An arginine on one helix of the target offers a binder both a positive charge and a long stem to lean against. The target is a GNAT family acetyltransferase from Actinomycetes, and the binder is a nanobody. No experiment backs the structures or outcomes here; all are computed.

Target sequence: MIHRVSAAEPRLLTLAVRRFGGGGTGAAAFTATPGTIAFVAADGDDVQGWCWGYLLPRPDGTSMLYLHNLEVAPQHRRRGVGRGLLSAFLQAGVRAGARTMFLITGEHNTAARRLYESMGAGLATQGPTVNYWFVLPATE

Starting nanobody: QVQLQESGGGLVQAGGSLRLSCAASGSISDFFIAGWYRQAPGKQREFVAISLTELTQYAGSVKGRFTISRDNAKNTVYLQMNSLEPEDTAVYYCNVSDDDGEYWGQGTQVTVSA

The predicted pose of the binder on its target:
Amino acid sequence: MIHRVSAAEPRLLTLAVRRFGGGGTGAAAFTATPGTIAFVAADGDDVQGWCWGYLLPRPDGTSMLYLHNLEVAPQHRRRGVGRGLLSAFLQAGVRAGARTMFLITGEHNTAARRLYESMGAGLATQGPTVNYWFVLPATE
Amino acid sequence: QVQLQESGGGLVQAGGSLRLSCAASGSISDFFIAGWYRQAPGKQREFVAISLTELTQYAGSVKGRFTISRDNAKNTVYLQMNSLEPEDTAVYYCNVSDDDGEYWGQGTQVTVSA
């Protein structure tokens, strides 16, 4: 079953962070932050997959949706879990007023690309881009 | 097991219209996603249209010409295809998805002559 995680009940997101993210205690803070959106696919406490991202306001007054992560446990792949998560995320964005969504996936991640394209995603028209990273110092 | 059967394909002149139907053996109200895909000879299957509860999406090449819809009472998903072009020639497949997986029909041939 696909569950939208909220600040009132972040438990499934905590389980998903444990399953896919290696642990941590940030789930409640994440769900309390304005503009965050997360879904967990689970049967009871058996977490099958998750997705999370953001509604991003733009300076021109419009909003866009950003899907940061979508993962499905290997034993649950090809069972519609990924499509269900993506469907729920898209619909949440529409309800929140977003008119576009973007995401980034690995060039060679064939399964993820097939999922997104099968649900109507197209590649960005500006052409190839690269991703740069700064490593920022920890705060005290 | 959900069974899907497409119908409504055929031969049509450019500029014409067809309505494809996809009858389901179970209730289509149980599916979160319904969609149409097509495969032209020698090409990969491509996205045409998808229907979610509050959103529809269309391939750019068919937007404004094709309309996806559902009729829960008849357990049927439709694709209305208007202003058909020879490039729309393909086998069209229905697809639905629920919590357990996705299901495909056998396909129906659409041929658009110049």
């Amino acid at each position: 079953m696909i569950h939208r995680v909220s600040a009132a009940e972040p438990r499934l997101l905590t389980l998903a962070v444990r399953r896919f993210g290696g642990g941590g205690t940030g789930a409640a803070a994440f769900t309390a932050t304005p503009g965050t959106i997360a879904f967990v696919a689970a049967d009871g406490d058996d977490v099958q997959g998750w997705c999370w991202g953001y509604l991003l306001p733009r300076p021109d007054g419009t909003s866009m949706l950003y899907l940061h992560n979508l993962e499905v446990a290997p034993q649950h792949r090809r069972r519609g879990v990924g499509r269900g998560l993506l469907s729920a995320f898209l619909q949440a964005g529409v309800r929140a007023g977003a008119r576009t969504m973007f995401l980034i996936t690995g060039e060679h991640n064939t399964a993820a690309r097939r999922l997104y394209e099968s649900m109507g995603a197209g590649l960005a028209t500006q052409g190839p881009t690269v991703n740069y990273w700064f490593v920022l110092p920890a705060t005290e | 097991q959900v069974q899907l059967q497409e119908s409504g394909g055929g031969l049509v002149q450019a500029g014409g219209s067809l309505r494809l139907s996809c009858a389901a053996s179970g209730s289509i109200s149980d599916f979160f996603i319904a969609g149409w895909y097509r495969q032209a000879p020698g090409k990969q299957r491509e996205f045409v249209a998808i229907s979610l509860t509050e959103l529809t999406q269309y391939a750019g090449s068919v937007k404004g010409r094709f309309t996806i819809s559902r009729d829960n009472a008849k357990n049927t998903v439709y694709l209305q295809m208007n202003s058909l072009e020879p490039e729309d020639t393909a086998v069209y497949y229905c697809n639905v998805s629920d919590d357990d997986g996705e299901y495909w029909g056998q396909g129906t041939q659409v041929t658009v002559s110049a």

Numbering runs sequentially along each chain, not by an antibody scheme. At the start, that arginine, Arg83, meets the binder's CDR1 and CDR3 loops. CDR2 lies along the target's Ser87 to Arg95, and framework residues cover its Ser118 to Gly120. Each mutant is made from, and compared with, the current lead.

## Mutant 1

Does leucine in place of Ile50 (CDR2), with tyrosine in place of Asp99 (CDR3), help or hurt?

Result: It is predicted to hurt. Ile50 rests on the target's Met119, while Asp99 has no regular partner. The mutant cannot be placed reliably, so contacts offer no explanation.

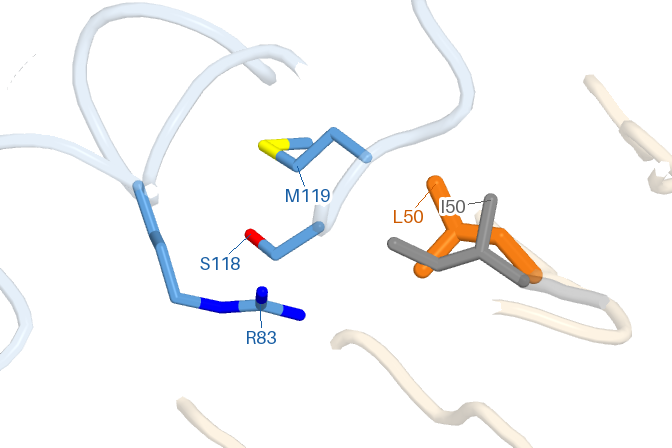
Leucine in place of Ile50 near target Arg83, Ser118 and Met119, with the old side chain gray, the new orange and target residues blue. In every panel, a dashed line is a polar contact in that particular model; the text goes by what most predictions agree on, which may be fewer bonds.

## Mutant 2

Would you expect phenylalanine in place of Ile33 (CDR1) and glutamate in place of Thr53 (CDR2) to help engage the target?

Result: No, they are predicted to hinder engagement. Ile33 lies against the target's Arg83 and Ser87, and Thr53's backbone hydrogen-bonds to its Gln91. With the mutant's position uncertain, neither mutation can be singled out.

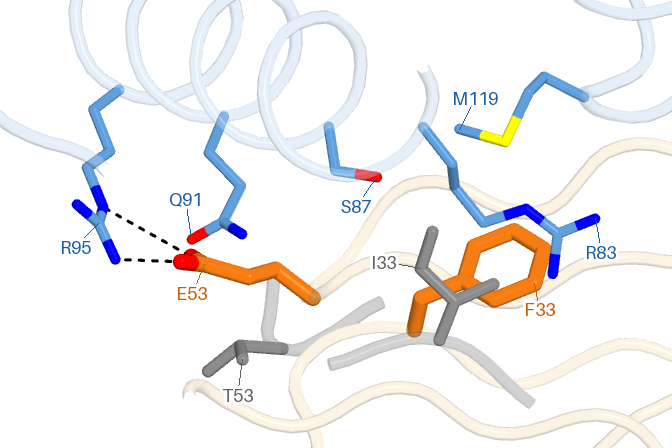
Phenylalanine in place of Ile33 and glutamate in place of Thr53, with target Arg83, Ser87 and Gln91.

## Mutant 3

Would leucine in place of Gln57 (CDR2) make the binder better?

Result: Probably, yes, and the predicted gain is large. Gln57 grazes the target's Met119 and Gly120; leucine grazes its Leu90 and Met119. Binder Phe32 now reaches target Gly84, and binder Leu55 reaches target Gln91. A nonpolar side chain may suit this greasy edge, though such light contact hardly explains the size of the gain. This mutant becomes the current lead.

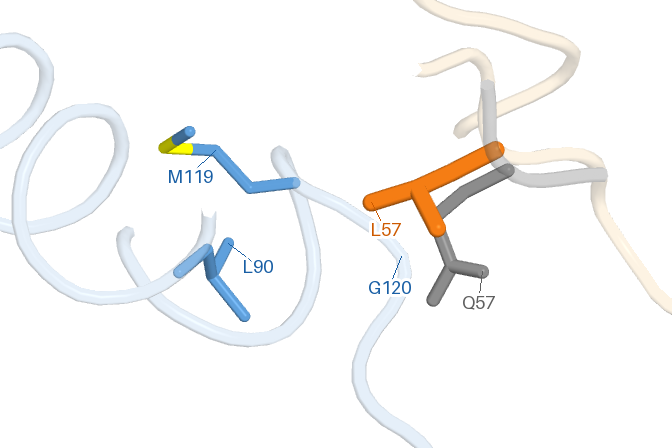
Leucine in place of Gln57, with target Leu90, Met119 and Gly120.

## Mutant 4

How do leucine in place of Ile50, glutamine in place of Leu52 and leucine in place of Glu54, all in CDR2, change affinity?

Result: They probably lower it, with a steep predicted drop. In the lead, Leu52 covers the target's Ser87 and Gln91, and Glu54 forms a salt bridge with its Arg95. No dependable pose emerges, but losing nonpolar cover and a charge pair could be costly.

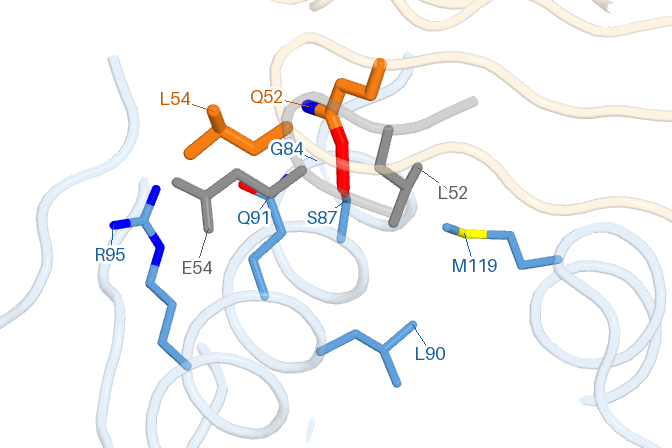
Glutamine in place of Leu52 and leucine in place of Glu54, with target Ser87, Gln91 and Arg95.

## Mutant 5

Do tyrosine in place of Phe32 and phenylalanine in place of Ile33, both in CDR1, compromise binding?

Result: No, they are a predicted improvement. Tyr32 keeps contact with the target's Gly84, hydrogen-bonds to its backbone and reaches its Ser87. Glycine leaves a helix backbone exposed, which plausibly suits a ring carrying a hydroxyl. Phe33 keeps isoleucine's contacts with target Arg83 and Met119 but leaves Ser87. The pair carries forward, sharing the credit.

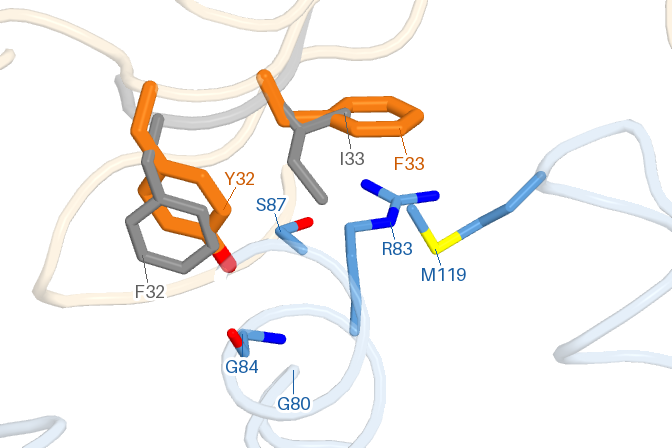
Tyrosine in place of Phe32 and phenylalanine in place of Ile33, with target Arg83, Gly84, Ser87 and Met119.

## Mutant 6

Do histidine in place of Tyr32, lysine in place of Leu52 and aspartate in place of Glu54 help or hurt?

Result: They are predicted to hurt badly. The pose is unresolved. Histidine may miss the target's Gly84 backbone, lysine brings charge to a packing position, and aspartate may fall short of target Arg95.

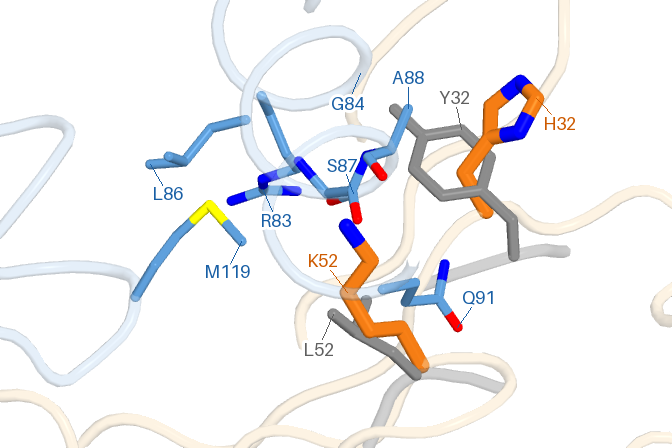
Histidine in place of Tyr32 and lysine in place of Leu52, overlaid on the earlier design's pose, with target Gly84, Ser87 and Gln91.

## Mutant 7

Would you expect methionine in place of Phe33, aspartate in place of Glu54 and alanine in place of Glu102 (CDR3) to help engagement?

Result: No, they should hinder it greatly, by prediction. The model finds no convincing fit. Both the ring against the target's Arg83 and Glu102's salt bridge to it are removed, and the acid facing target Arg95 is shortened; any of these could matter.

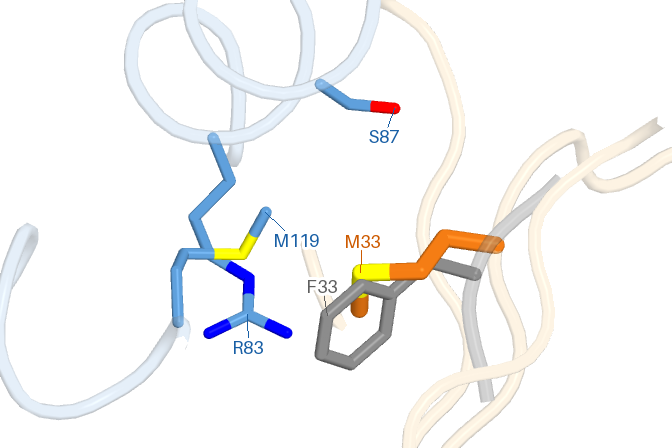
Methionine in place of Phe33, with target Arg83, Ser87 and Met119.

## Mutant 8

Would leucine in place of Ile50, alone, make the binder better?

Result: Probably not; the prediction looks far worse. Leucine still touches the target's Met119, and binder Tyr37 gains a hydrogen bond to target Arg83, but Tyr32 loses its hold on target Gly84 and Ser87. In this background, the altered branching may shift how the binder sits.

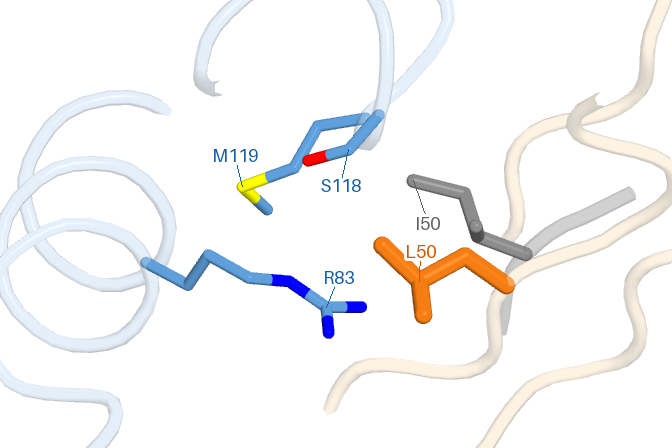
Leucine in place of Ile50, with target Arg83, Ser118 and Met119.

## Mutant 9

How does tyrosine in place of Leu55 (CDR2) change affinity?

Result: It probably lowers predicted affinity. Contact moves from the target's Leu90 to its Val94. Binder Leu57 gains target Gly120, but framework Phe47 leaves target Met119. The ring may be too bulky to settle where leucine does.

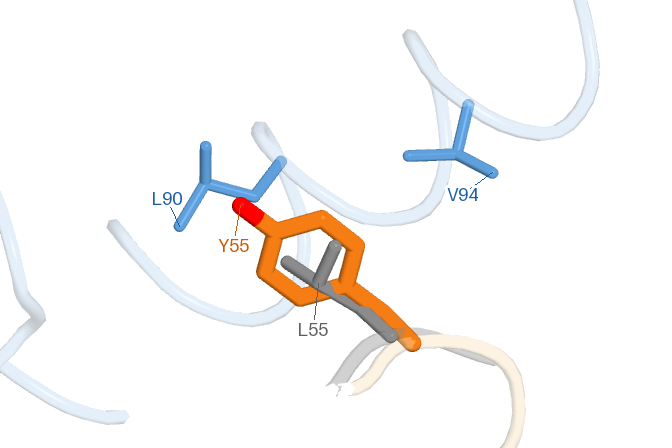
Tyrosine in place of Leu55, with target Leu90 and Val94.

## Mutant 10

Do leucine in place of Phe33, alanine in place of Thr53 and glycine in place of Ser97 (CDR3) compromise binding?

Result: Yes, severely, in the prediction. Leu33 retains the ring's partners, and Ala53 keeps the backbone bond to target Gln91. Glycine gives up serine's hydrogen bond to target Arg83, and Glu102 stops lying against that arginine. A looser grip there is a plausible cause, although binder Tyr37 gains a bond to it.

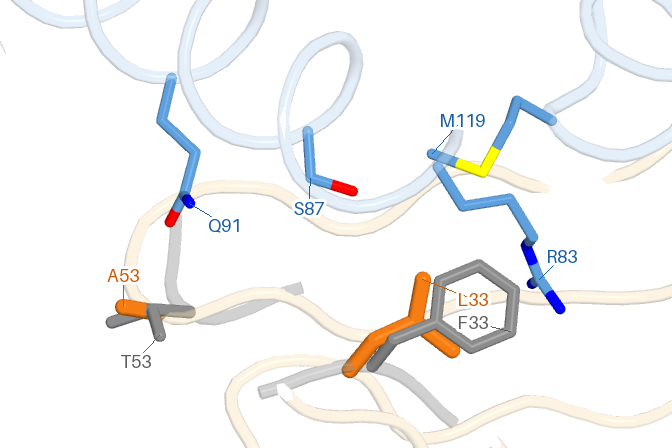
Leucine in place of Phe33 and alanine in place of Thr53, with target Arg83, Gln91 and Met119.

## Mutant 11

Do threonine in place of Ile50 and arginine in place of Glu102 help or hurt?

Result: They hurt, by a wide predicted margin. No trustworthy pose is found. Arginine would replace attraction to the target's Arg83 with repulsion, and threonine offers target Met119 less nonpolar surface.

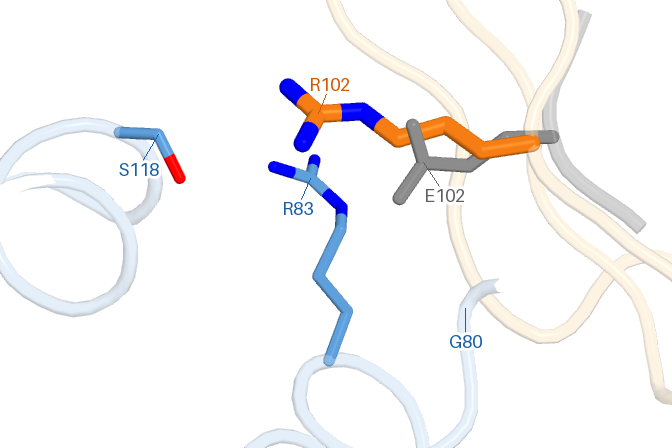
Arginine in place of Glu102, with target Gly80, Arg83 and Ser118.

## Mutant 12

Would you expect glutamate in place of Phe33 to help engagement?

Result: No, it is predicted to hinder it strongly. Glutamate makes a salt bridge with the target's Arg83 and a hydrogen bond to its Ser87. However, the ring's packing against target Arg83 and Met119 disappears, and Tyr32 lets go of the helix. Nonpolar bulk seems to matter more here than charge.

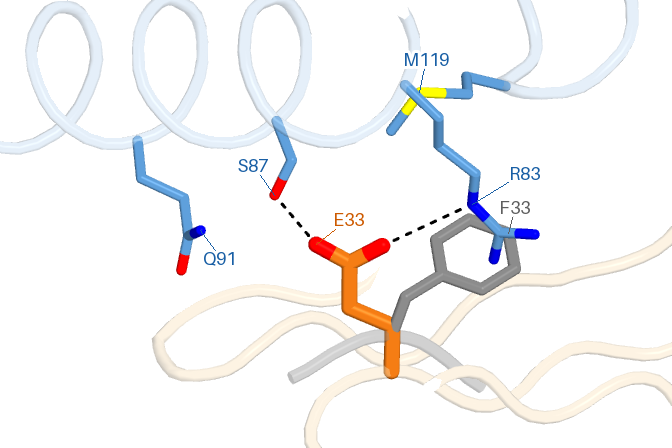
Glutamate in place of Phe33, with target Arg83, Ser87 and Met119.

## Mutant 13

Would glutamate in place of Thr53, aspartate in place of Ser97 and tyrosine in place of Asp99 make the binder better?

Result: Probably, yes; the prediction improves. Asp97 turns serine's hydrogen bond with target Arg83 into a salt bridge and lies against it, though Glu102 loses its own packing there. Glu53 keeps the backbone bond to target Gln91, and Tyr99 has no consistent partner. The charge pair is the likeliest explanation, but is not tested alone. All three mutations carry forward.

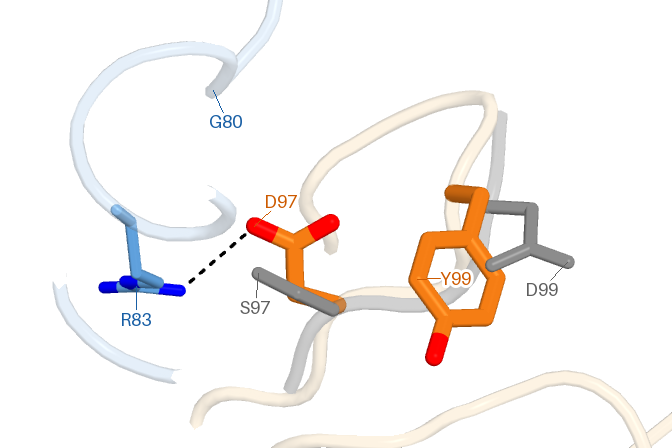
Aspartate in place of Ser97 and tyrosine in place of Asp99, with target Gly80 and Arg83.

## Mutant 14

How do phenylalanine in place of Tyr32, proline in place of Leu52 and glutamine in place of Asn95 (CDR3) change affinity?

Result: They probably lower it, and the modelled loss is large. The binder's placement is uncertain. The hydroxyl facing target Gly84 is gone, proline may distort CDR2, and glutamine may not reproduce Asn95's hydrogen bond to target Arg83.

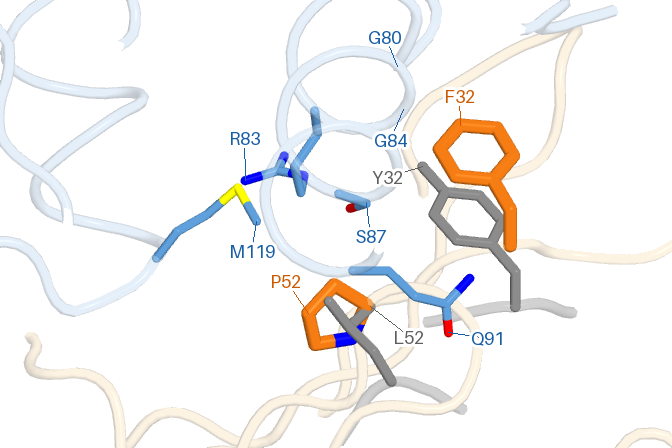
Phenylalanine in place of Tyr32 and proline in place of Leu52, with target Gly84, Ser87 and Gln91.

## Mutant 15

Does valine in place of Phe33 compromise binding?

Result: Yes, the predicted loss is large. Valine touches the target's Arg83 but not its Met119. Binder Leu55 slips from target Leu90 to Val94, and new hydrogen bonds from Tyr37 and Tyr99 do not compensate. Valine is probably too small to fill the space.

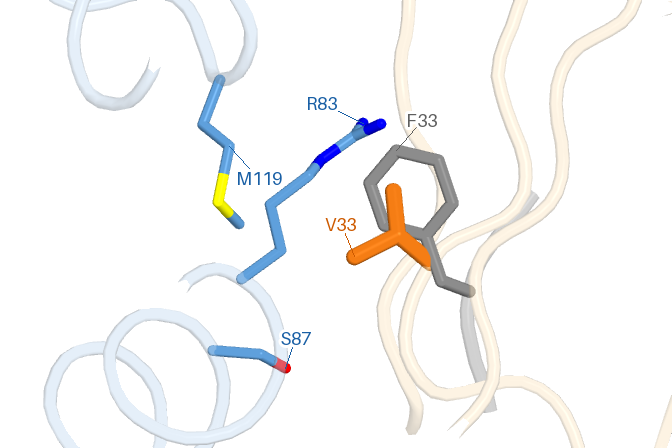
Valine in place of Phe33, with target Arg83, Ser87 and Met119.

## Mutant 16

Does leucine in place of Ile50 help or hurt the current lead?

Result: It is predicted to help, and is kept. Both side chains rest on the target's Met119, so contacts do not explain the gain. Unlike in mutant 8, Tyr32 stays engaged; perhaps the mutations from mutant 13 steady the binder enough to accommodate leucine.

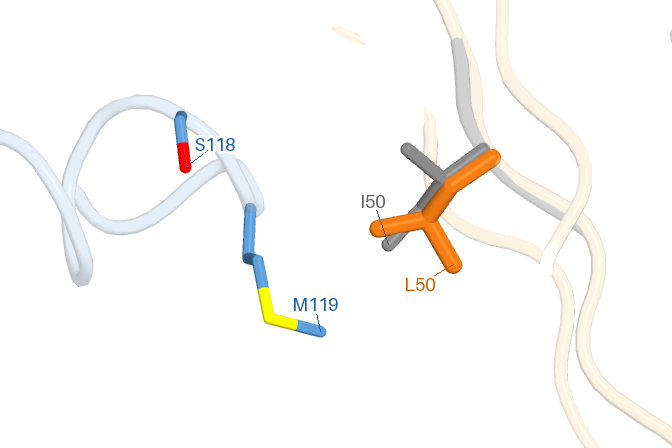
Leucine in place of Ile50, with target Ser118 and Met119.

## Mutant 17

Would you expect serine in place of Tyr32 and isoleucine in place of Leu50 to help engagement?

Result: No, they are predicted to hinder it greatly. Serine loses tyrosine's contacts with the target's Arg83, Gly84 and Ser87, while isoleucine still meets its Met119. A hydroxyl without the ring apparently cannot reach, though undoing Leu50 probably contributes too.

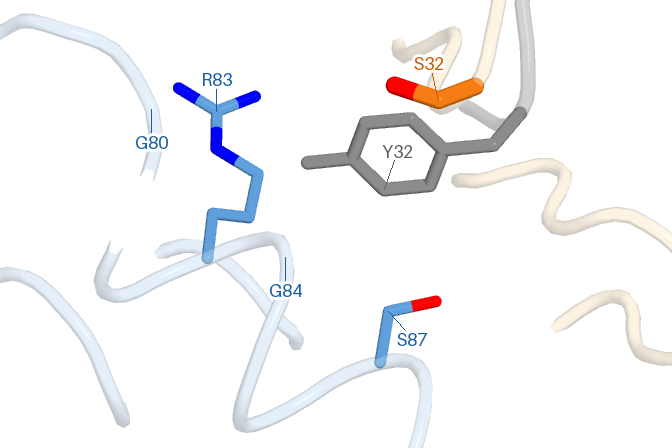
Serine in place of Tyr32, with target Arg83, Gly84 and Ser87.

## What the target wants

The best design is mutant 16, predicted to bind far better than the start, with a confidently modelled interface. It carries Tyr32, Phe33, Leu50, Glu53, Leu57, Asp97 and Tyr99, the last now touching the target's Ile2 and Gly84.

Final nanobody: QVQLQESGGGLVQAGGSLRLSCAASGSISDFYFAGWYRQAPGKQREFVALSLEELTLYAGSVKGRFTISRDNAKNTVYLQMNSLEPEDTAVYYCNVDDYDGEYWGQGTQVTVSA

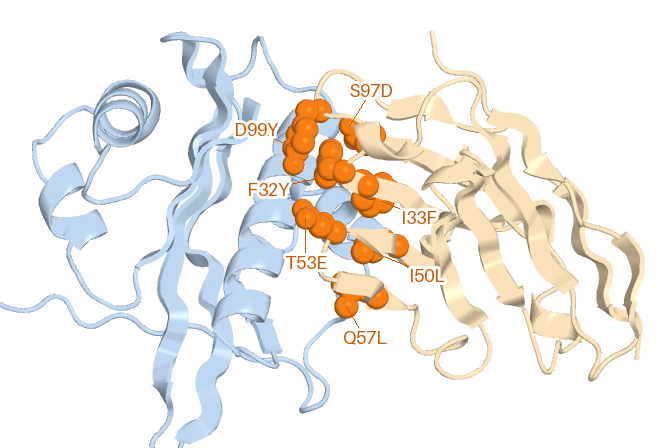
The final complex, with the target pale blue, the binder pale orange and side chains that differ from the start as orange spheres.

Around the target's Arg83, the predictions favor acids at binder positions 97 and 102, a hydrogen bond from Asn95 and a ring at 33. They favor tyrosine at 32, over the target's exposed Gly84 backbone.

Farther along that helix, they favor leucines at binder 52, 55 and 57, backbone bonds from 53 and 54 to target Gln91, and glutamate at 54 facing target Arg95. Binder Tyr37, Phe47 and an aliphatic residue at 50 cover the target's Ser118 to Gly120, with the choice of leucine or isoleucine depending on the other mutations.

They disfavor a small or acidic residue at binder 33 and tyrosine at 55. On evidence from combined mutations only, they also disfavor shrinking Tyr32, making 52 polar and removing the acids that face the target's arginines.